# Nanobody substitutions at the interface with an XRE family transcriptional regulator

The target is an XRE family transcriptional regulator from Eubacteriales.

Target sequence: MSLSIELAIKKYLADRGIRQSFVSEKCGFTKQKMYAITSGKQKVTADEYGLICEAVGVPYDYFYNAVSDNNVL

Starting nanobody (both chains are numbered sequentially): EVQLQESGGGLVQAGGSLRLSCAASGSSISDYTVGWYRQAPGKQREVVAVITTGGKKLYVDSVKGRFTISRDNAKNTVYLQMNSLKPEDTAVYYCNVRSSTYRGSEEWGKGTLVTVSS

Computed backbone of the complex, before any changes:
């Protein structure tokens, strides 16, 4: 189980005061989809992950690199 | 365009070790996130390990502590060292590269069979 990618996205937004609604609007996601991803209810797809990285201005592997403790997928 | 070829699969007894190689050609893989995936008969392909462009290694729980992913950019090759193999590790193993800068730039190898006998 790799909730850590989705949780790393949530933490990044929270730590920087970035609203989830800002990210969902830039990615073309509904607010419900964005919440499902950041709450770990829905796995982020490769395309969705790339759009999130672009929206917040980070490289594609940024959140892979941000995975904390145990380096578990 | 990157082309990938896996090697190193085979038949091994439980508790044994194998080292898989994924040789890349066509372009350098230094700017790619590389992963190993496996697919057992009748199951979905699952992630095993990922190594980022910065060298961070991630593993699924079932292989952590037994498998090690590594990268040699000078040889344009990625490895999966598999130790303490179990029958449930039996699968076709695939390597995959994905560009760190853009989605959709993804390539898969053809796979190498690993069979672990009890």
């Amino acid at each position: 189980m790799s909730l850590s990618i989705e949780l790393a996205i949530k933490k990044y937004l929270a730590d920087r005061g970035i609203r989830q609604s800002f990210v969902s609007e830039k990615c073309g996601f509904t607010k419900q989809k964005m919440y499902a991803i950041t709450s770990g209810k829905q796995k982020v797809t490769a395309d969705e992950y790339g759009l999130i990285c672009e929206a917040v201005g980070v490289p594609y592997d940024y959140f892979y690199n941000a995975v904390s403790d145990n380096n578990v997928l | 365009e990157v082309q990938l070829q896996e090697s190193g699969g085979g038949l091994v007894q439980a508790g044994g070790s194998l080292r898989l190689s994924c040789a890349a050609s066509g372009s350098s893989i230094s700017d790619y996130t590389v992963g190993w995936y496996r697919q057992a008969p009748g199951k979905q392909r699952e992630v095993v390990a990922v190594i980022t462009t910065g060298g961070k290694k991630l593993y699924v729980d079932s292989v952590k502590g037994r498998f090690t992913i590594s990268r040699d950019n000078a040889k344009n090759t990625v490895y999966l060292q598999m130790n303490s193999l179990k029958p449930e590790d039996t699968a076709v193993y695939y390597c995959n590269v994905r560009s760190s800068t853009y989605r959709g730039s993804e390539e898969w190898g053809k796979g190498t069979l690993v069979t672990v006998s009890s």

All structures and outcomes here are computed predictions, and none has been tested experimentally.

## The CDR2 side of the interface

Trial 1 makes L58I and Y59P in CDR2, and the sequence containing them is predicted to bind more loosely than the starting design. Neither sequence docks reliably, so contacts cannot explain the difference. The starting design remains the reference, the best design so far and the parent of the next trial.

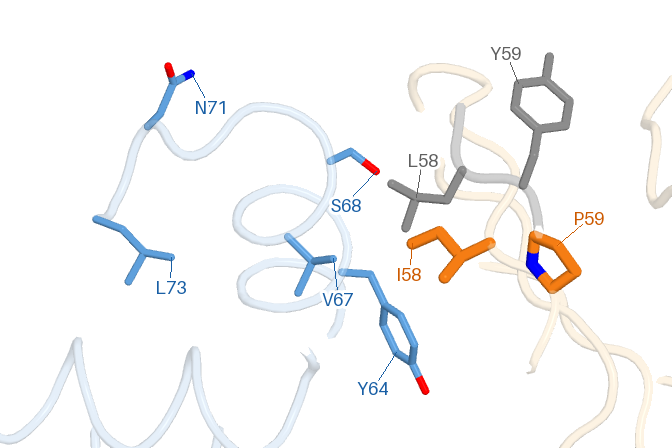
L58I and Y59P are shown with target Y64, V67, S68, N71 and L73, with old side chains gray, new ones orange and target residues blue. In every panel, a dashed line is a polar contact in that particular model; the text goes by what most predictions agree on, which may be fewer bonds.

Trial 2 makes T52L in CDR2, and in its presence modelled binding appears greatly enhanced. The nanobody now takes a defined position, with L52 against target Y64 and S68 in a helix near the C-terminus. Leucine probably covers this surface better than the shorter, polar threonine. T52L is carried forward in the new reference.

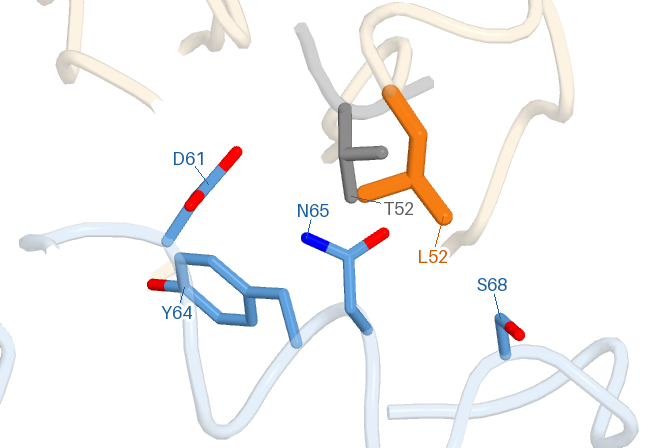
T52L is shown with target D61, Y64, N65 and S68.

## CDR2 and CDR3 along the target's C-terminal region

Trial 3 combines Y59R in CDR2 with Y102G in CDR3. For this variant, predicted affinity declines sharply, and the docking becomes uncertain. In the reference, binder Y59 forms a main-chain hydrogen bond with target L73, and binder Y102 lies against target V58 and P59. Glycine removes that ring and loosens the loop, a plausible cost, although Y59R may also contribute.

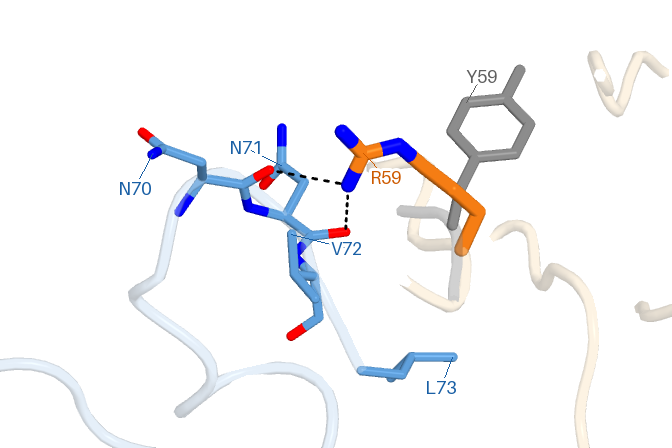
Y59R is shown with target N70, N71, V72 and L73.

Trial 4 pairs L52W with G104R in CDR3, and the resulting sequence is expected to bind far more loosely. The model cannot place it with confidence. Tryptophan may be too large for the space leucine fills beside target Y64 and S68. Arginine also adds bulk and charge where glycine only grazed target Y60, and the two effects cannot be separated.

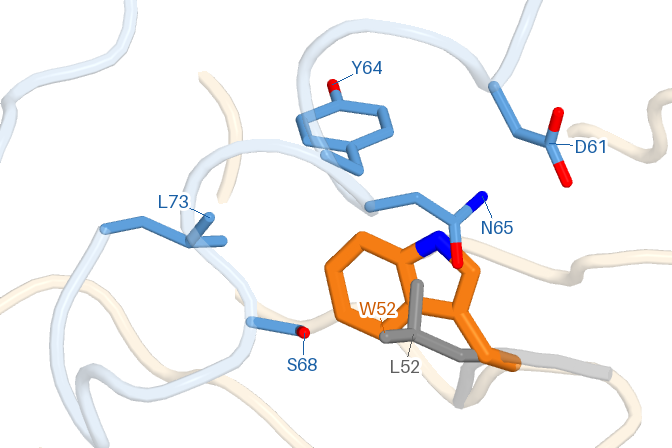
L52W, laid onto the earlier design's pose, is shown with target D61, Y64, N65, S68 and L73.

Trial 5 introduces V50I in CDR2 and S100T in CDR3, and with both present, predicted binding appears diminished. I50 keeps valine's contact with target Y64 but not with L73, while T100 rests against target D61 without serine's hydrogen bond. Binder R45 and R98 also lose interactions with target A46, and binder V47 leaves Y64. Each substitution adds just one carbon, which suggests a close fit at one or both positions.

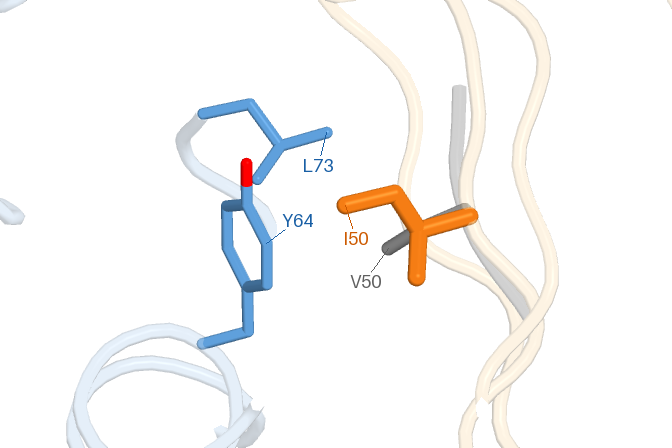
V50I is shown with target Y64 and L73.

Trial 6 makes S105W in CDR3, and the computed affinity of this variant declines. Tryptophan, like serine, only brushes target Y60. Binder L58 gains contact with target Y64, but binder V47 and R98 lose theirs, and R98 no longer hydrogen bonds to the target A46 backbone. The large ring seems to disturb the interface without adding useful contact of its own.

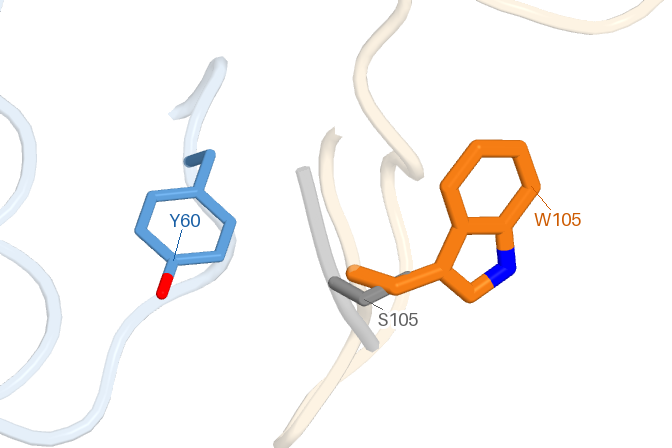
S105W is shown with target Y60.

Trial 7 makes L52Y, and the sequence containing it is predicted to bind much more loosely. Leucine's fit against target Y64 and S68 gives way to an unresolved placement. This single substitution supports the inference from L52W that a large aromatic side chain suits the site poorly. The reference still carries only T52L.

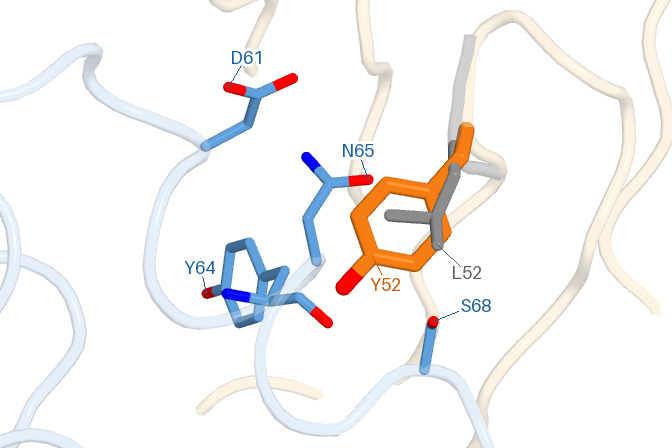
L52Y, laid onto the earlier design's pose, is shown with target D61, Y64, N65 and S68.

## CDR3 and the surface around target Y60

Trial 8 places S99P and T101E in CDR3, and in their presence modelled binding appears strongly diminished. P99 touches target Y60 but lacks the main-chain hydrogen bond that S99 made to it, possibly because proline has no amide hydrogen and restricts the backbone. E101 finds no stable partner, where threonine lightly touched target P59. Binder V47 and R98 also lose contact with target Y64, and new contacts from binder L58 and K64 do not appear to compensate.

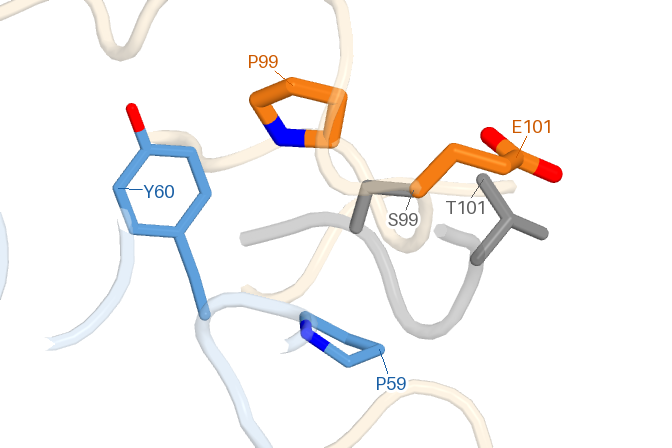
S99P and T101E are shown with target P59 and Y60.

Trial 9 makes R98M and T101S in CDR3, and for this variant predicted affinity improves greatly. R98 hydrogen bonded to the target A46 backbone and contacted Y49, Y60 and Y64, whereas M98 sits against Y60, D61 and Y64. A flexible, uncharged side chain may fit better between these tyrosines. S101 remains marginal at target P59, so methionine is the likelier cause, although it is not tested alone.

Elsewhere, binder L58 gains target Y64 and binder V60 gains target L73. The gain in predicted affinity comes despite the loss of the S99 main-chain hydrogen bond and of Y102's contacts with target V58 and P59. Both substitutions join T52L in the reference.

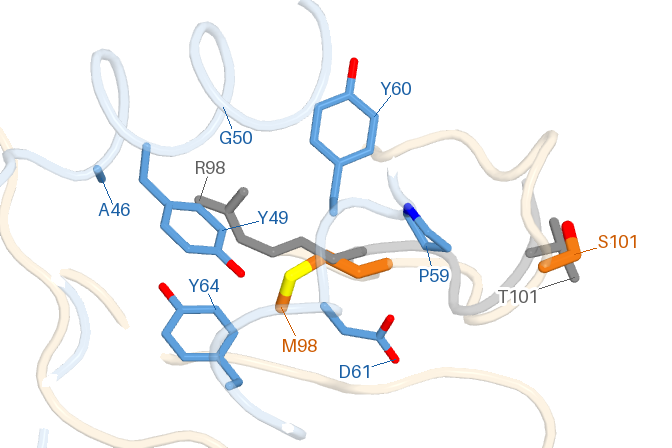
R98M and T101S are shown with target A46, Y49, G50, P59, Y60, D61 and Y64.

Trial 10 combines K57E, L58W and S99G, giving a sequence expected to bind far more loosely, with no dependable docked structure. Binder K57 and S99 touched the target only lightly, whereas binder L58 nestled among target Y64, S68, N71 and L73. Crowding by tryptophan is a reasonable explanation, but the charge reversal and the more flexible CDR3 could also matter.

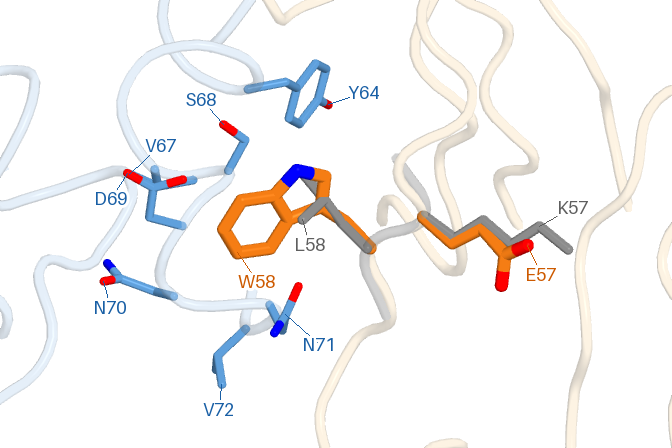
L58W and K57E, laid onto the earlier design's pose, are shown with target Y64, V67, S68, D69, N70, N71 and V72.

Trial 11 makes L52P, M98R and S105T, and with these present, computed binding appears much diminished. P52 keeps leucine's current partners, target Y64 and N65, and T105 stays peripheral at Y60. The restored R98 reaches target Y49 but loses Y64. Binder T53 gains a hydrogen bond to target N65, while binder K56 loses those to S68 and N71. The result agrees with a preference for methionine at 98, though proline may also distort CDR2.

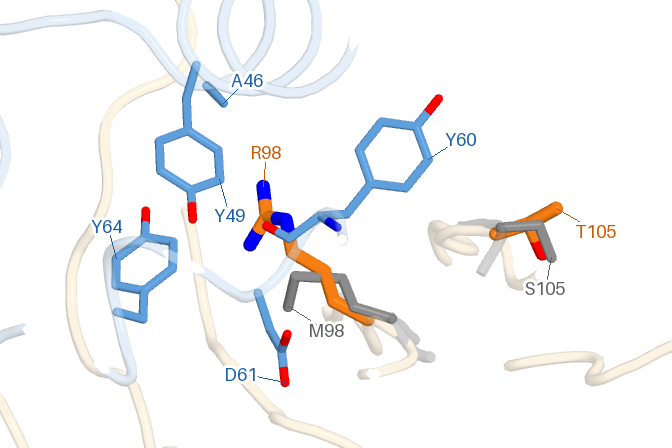
M98R and S105T are shown with target A46, Y49, Y60, D61 and Y64.

Trial 12 makes S99T and S105W, and the predicted affinity of the variant declines. T99 remains marginal, but W105 now lies against target A46, Y49, G50 and Y60 and hydrogen bonds to the A46 backbone. Alongside these gains, binder E106 leaves target Y60 and comes close to target E54, where like charges would repel. Hydrogen bonds from binder Y37 to target Y64 and from binder K56 to target N71 also disappear. The reference stays as it was after trial 9.

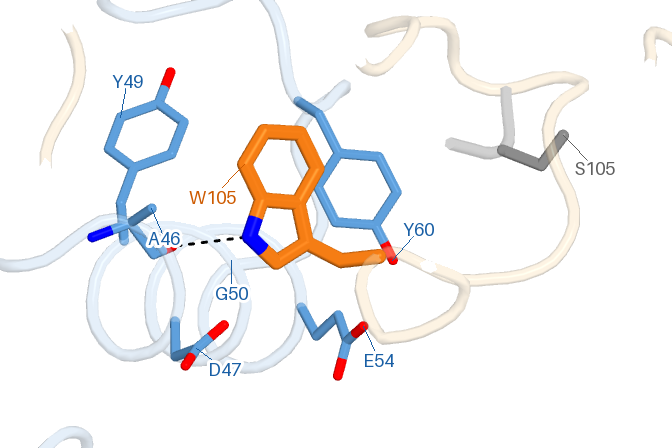
S105W, with the old binder laid onto the new pose, is shown with target A46, D47, Y49, G50, E54 and Y60.

Trial 13 makes S99T, S105W and E106V, and the sequence containing them is predicted to bind more tightly than the reference. V106 contacts target Y60, as glutamate did, and binder Y102 regains target V58 and P59. T99 and W105 touch the target only slightly.

Since this sequence differs from trial 12 only by E106V, valine accounts for the turnaround in this background. It probably helps by offering Y60 a nonpolar surface while removing a negative charge near target E54. All three substitutions are carried forward.

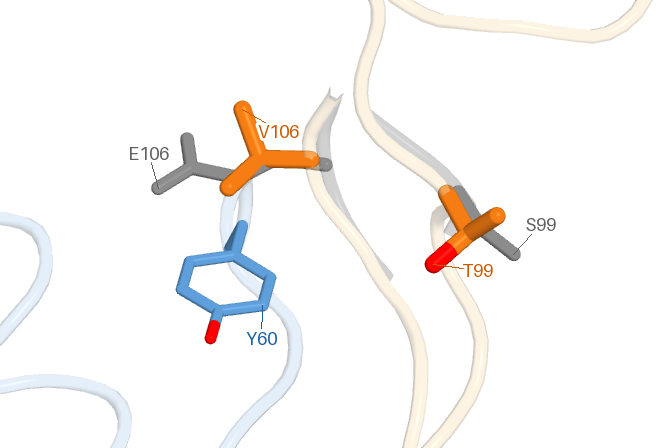
S99T and E106V are shown with target Y60.

## CDR2 and the helix bearing target Y64

Trial 14 makes L52F, and in its presence modelled binding appears greatly diminished. F52 keeps target Y64 and N65 and adds S68, and binder W105 settles against Y60. However, the hydrogen bonds from binder Y37 to target Y64 and from binder S100 to target D61 are lost, as is Y102's contact with target P59. Phenylalanine has no hydroxyl, so ring size or shape is the likely problem it shares with tyrosine here.

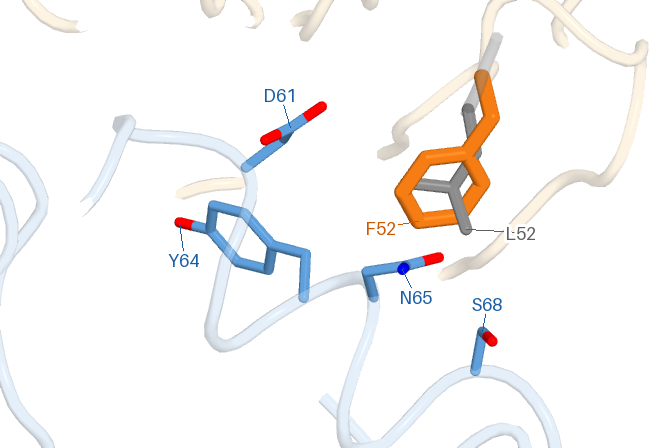
L52F is shown with target D61, Y64, N65 and S68.

Trial 15 combines L58I, M98R and V106E. For this variant, predicted affinity falls steeply and no convincing complex emerges. Charges return where M98 and V106 gave target Y60 nonpolar neighbours, and isoleucine moves the branch point of the side chain that fitted among target Y64, S68, N71 and L73. Any of these could contribute.

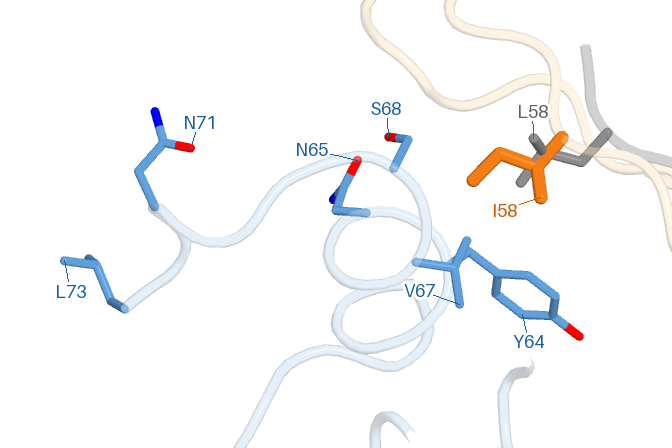
L58I is shown with target Y64, N65, V67, S68, N71 and L73.

Trial 16 makes K56H, L58Y and T99R, and this sequence is expected to bind much more loosely. H56 lacks lysine's hydrogen bond to the target S68 backbone. Y58 keeps target Y64 but exchanges S68, N71 and L73 for I5 and V67, while R99 stays peripheral. The nanobody shifts, losing the salt bridge from binder R45 to target D47 and the hydrogen bond from binder Y37 to target Y64. The CDR2 substitutions may therefore disturb distant framework contacts, though none of the three is isolated.

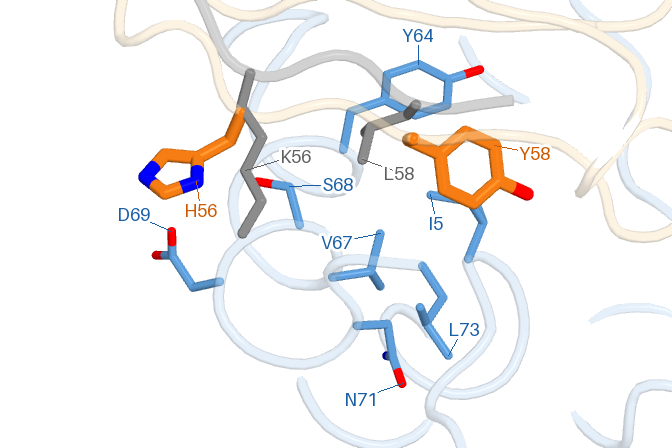
L58Y and K56H are shown with target I5, Y64, V67, S68, D69, N71 and L73.

Trial 17 makes L58R alone, and with it predicted binding appears diminished. Arginine hydrogen bonds to the backbone of target Y64 and V67 and contacts V67, N71 and L73, but gives up leucine's packing against Y64 and S68. Binder K56 also loses its hold on target S68, and binder Y102 leaves target V58. The new polar bonds apparently do not make up for these losses.

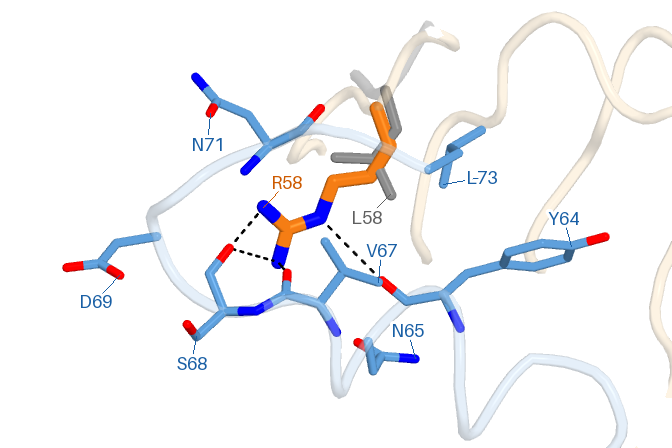
L58R is shown with target Y64, N65, V67, S68, D69, N71 and L73.

## CDR1 and target D61

Trial 18 makes T33I in CDR1, and the computed affinity of this variant declines sharply, leaving its placement uncertain. T33 both touches and hydrogen bonds to target D61. Isoleucine keeps the branched shape but replaces the hydroxyl with a larger nonpolar group, which probably deprives the carboxylate of a partner and may crowd it.

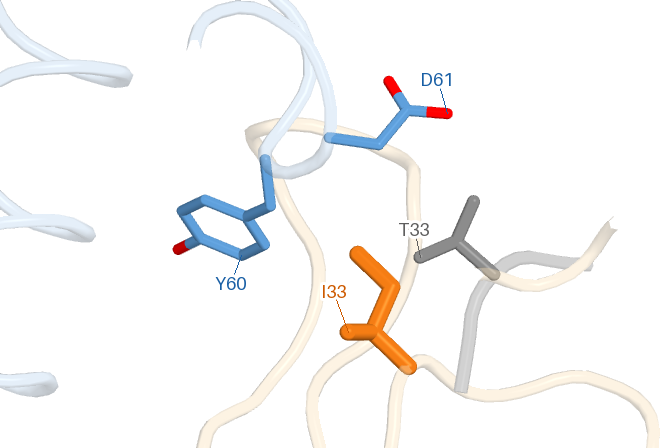
T33I is shown with target Y60 and D61.

## The complete interface

The best design is that of trial 13, carrying T52L, R98M, S99T, T101S, S105W and E106V. It has a confidently modelled interface and is predicted to bind far more tightly than the starting nanobody.

Final sequence: EVQLQESGGGLVQAGGSLRLSCAASGSSISDYTVGWYRQAPGKQREVVAVILTGGKKLYVDSVKGRFTISRDNAKNTVYLQMNSLKPEDTAVYYCNVMTSSYRGWVEWGKGTLVTVSS

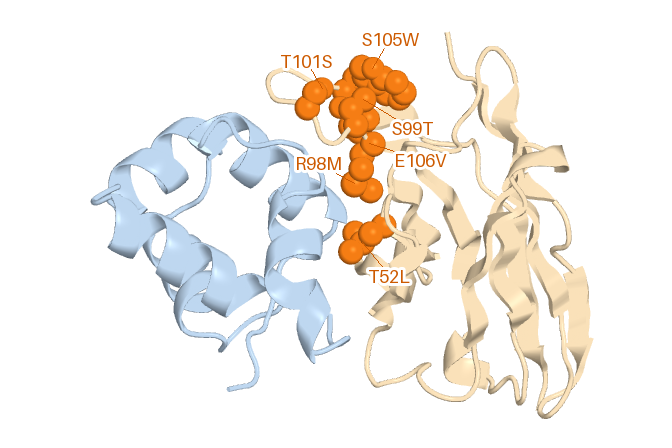
The whole final complex is shown with the target pale blue, the binder pale orange and side chains that differ from the start as orange spheres.

The predictions favor a binder that surrounds target Y60 and Y64 with nonpolar side chains of moderate size. Binder V47, V50, L52, L58 and M98 meet Y64, while M98 and V106 meet Y60, and Y102 covers target V58 and P59. Single substitutions support leucine at binder positions 52 and 58 and valine over glutamate at 106. The case for methionine at 98 rests on combined substitutions, and no separate benefit is established for T99, S101 or W105.

Around this core, the predictions favor keeping specific polar partners. The hydroxyls of binder T33 and S100 bond to target D61, and that of binder Y37 to target Y64. Binder K56 and K64 bond to the backbone of target S68 and N71, respectively, and binder R45 pairs with target D47 and the A46 backbone.

The predictions disfavor aromatic rings at binder position 52, isoleucine in place of the hydroxyl-bearing T33, arginine at 58 and a negative charge at 106 near target E54. Less certainly, they also disfavor large rings at 58 and arginine at 98. Above all, they favor side chains that fit without displacing their neighbours, since added local contacts repeatedly come with losses elsewhere in the interface.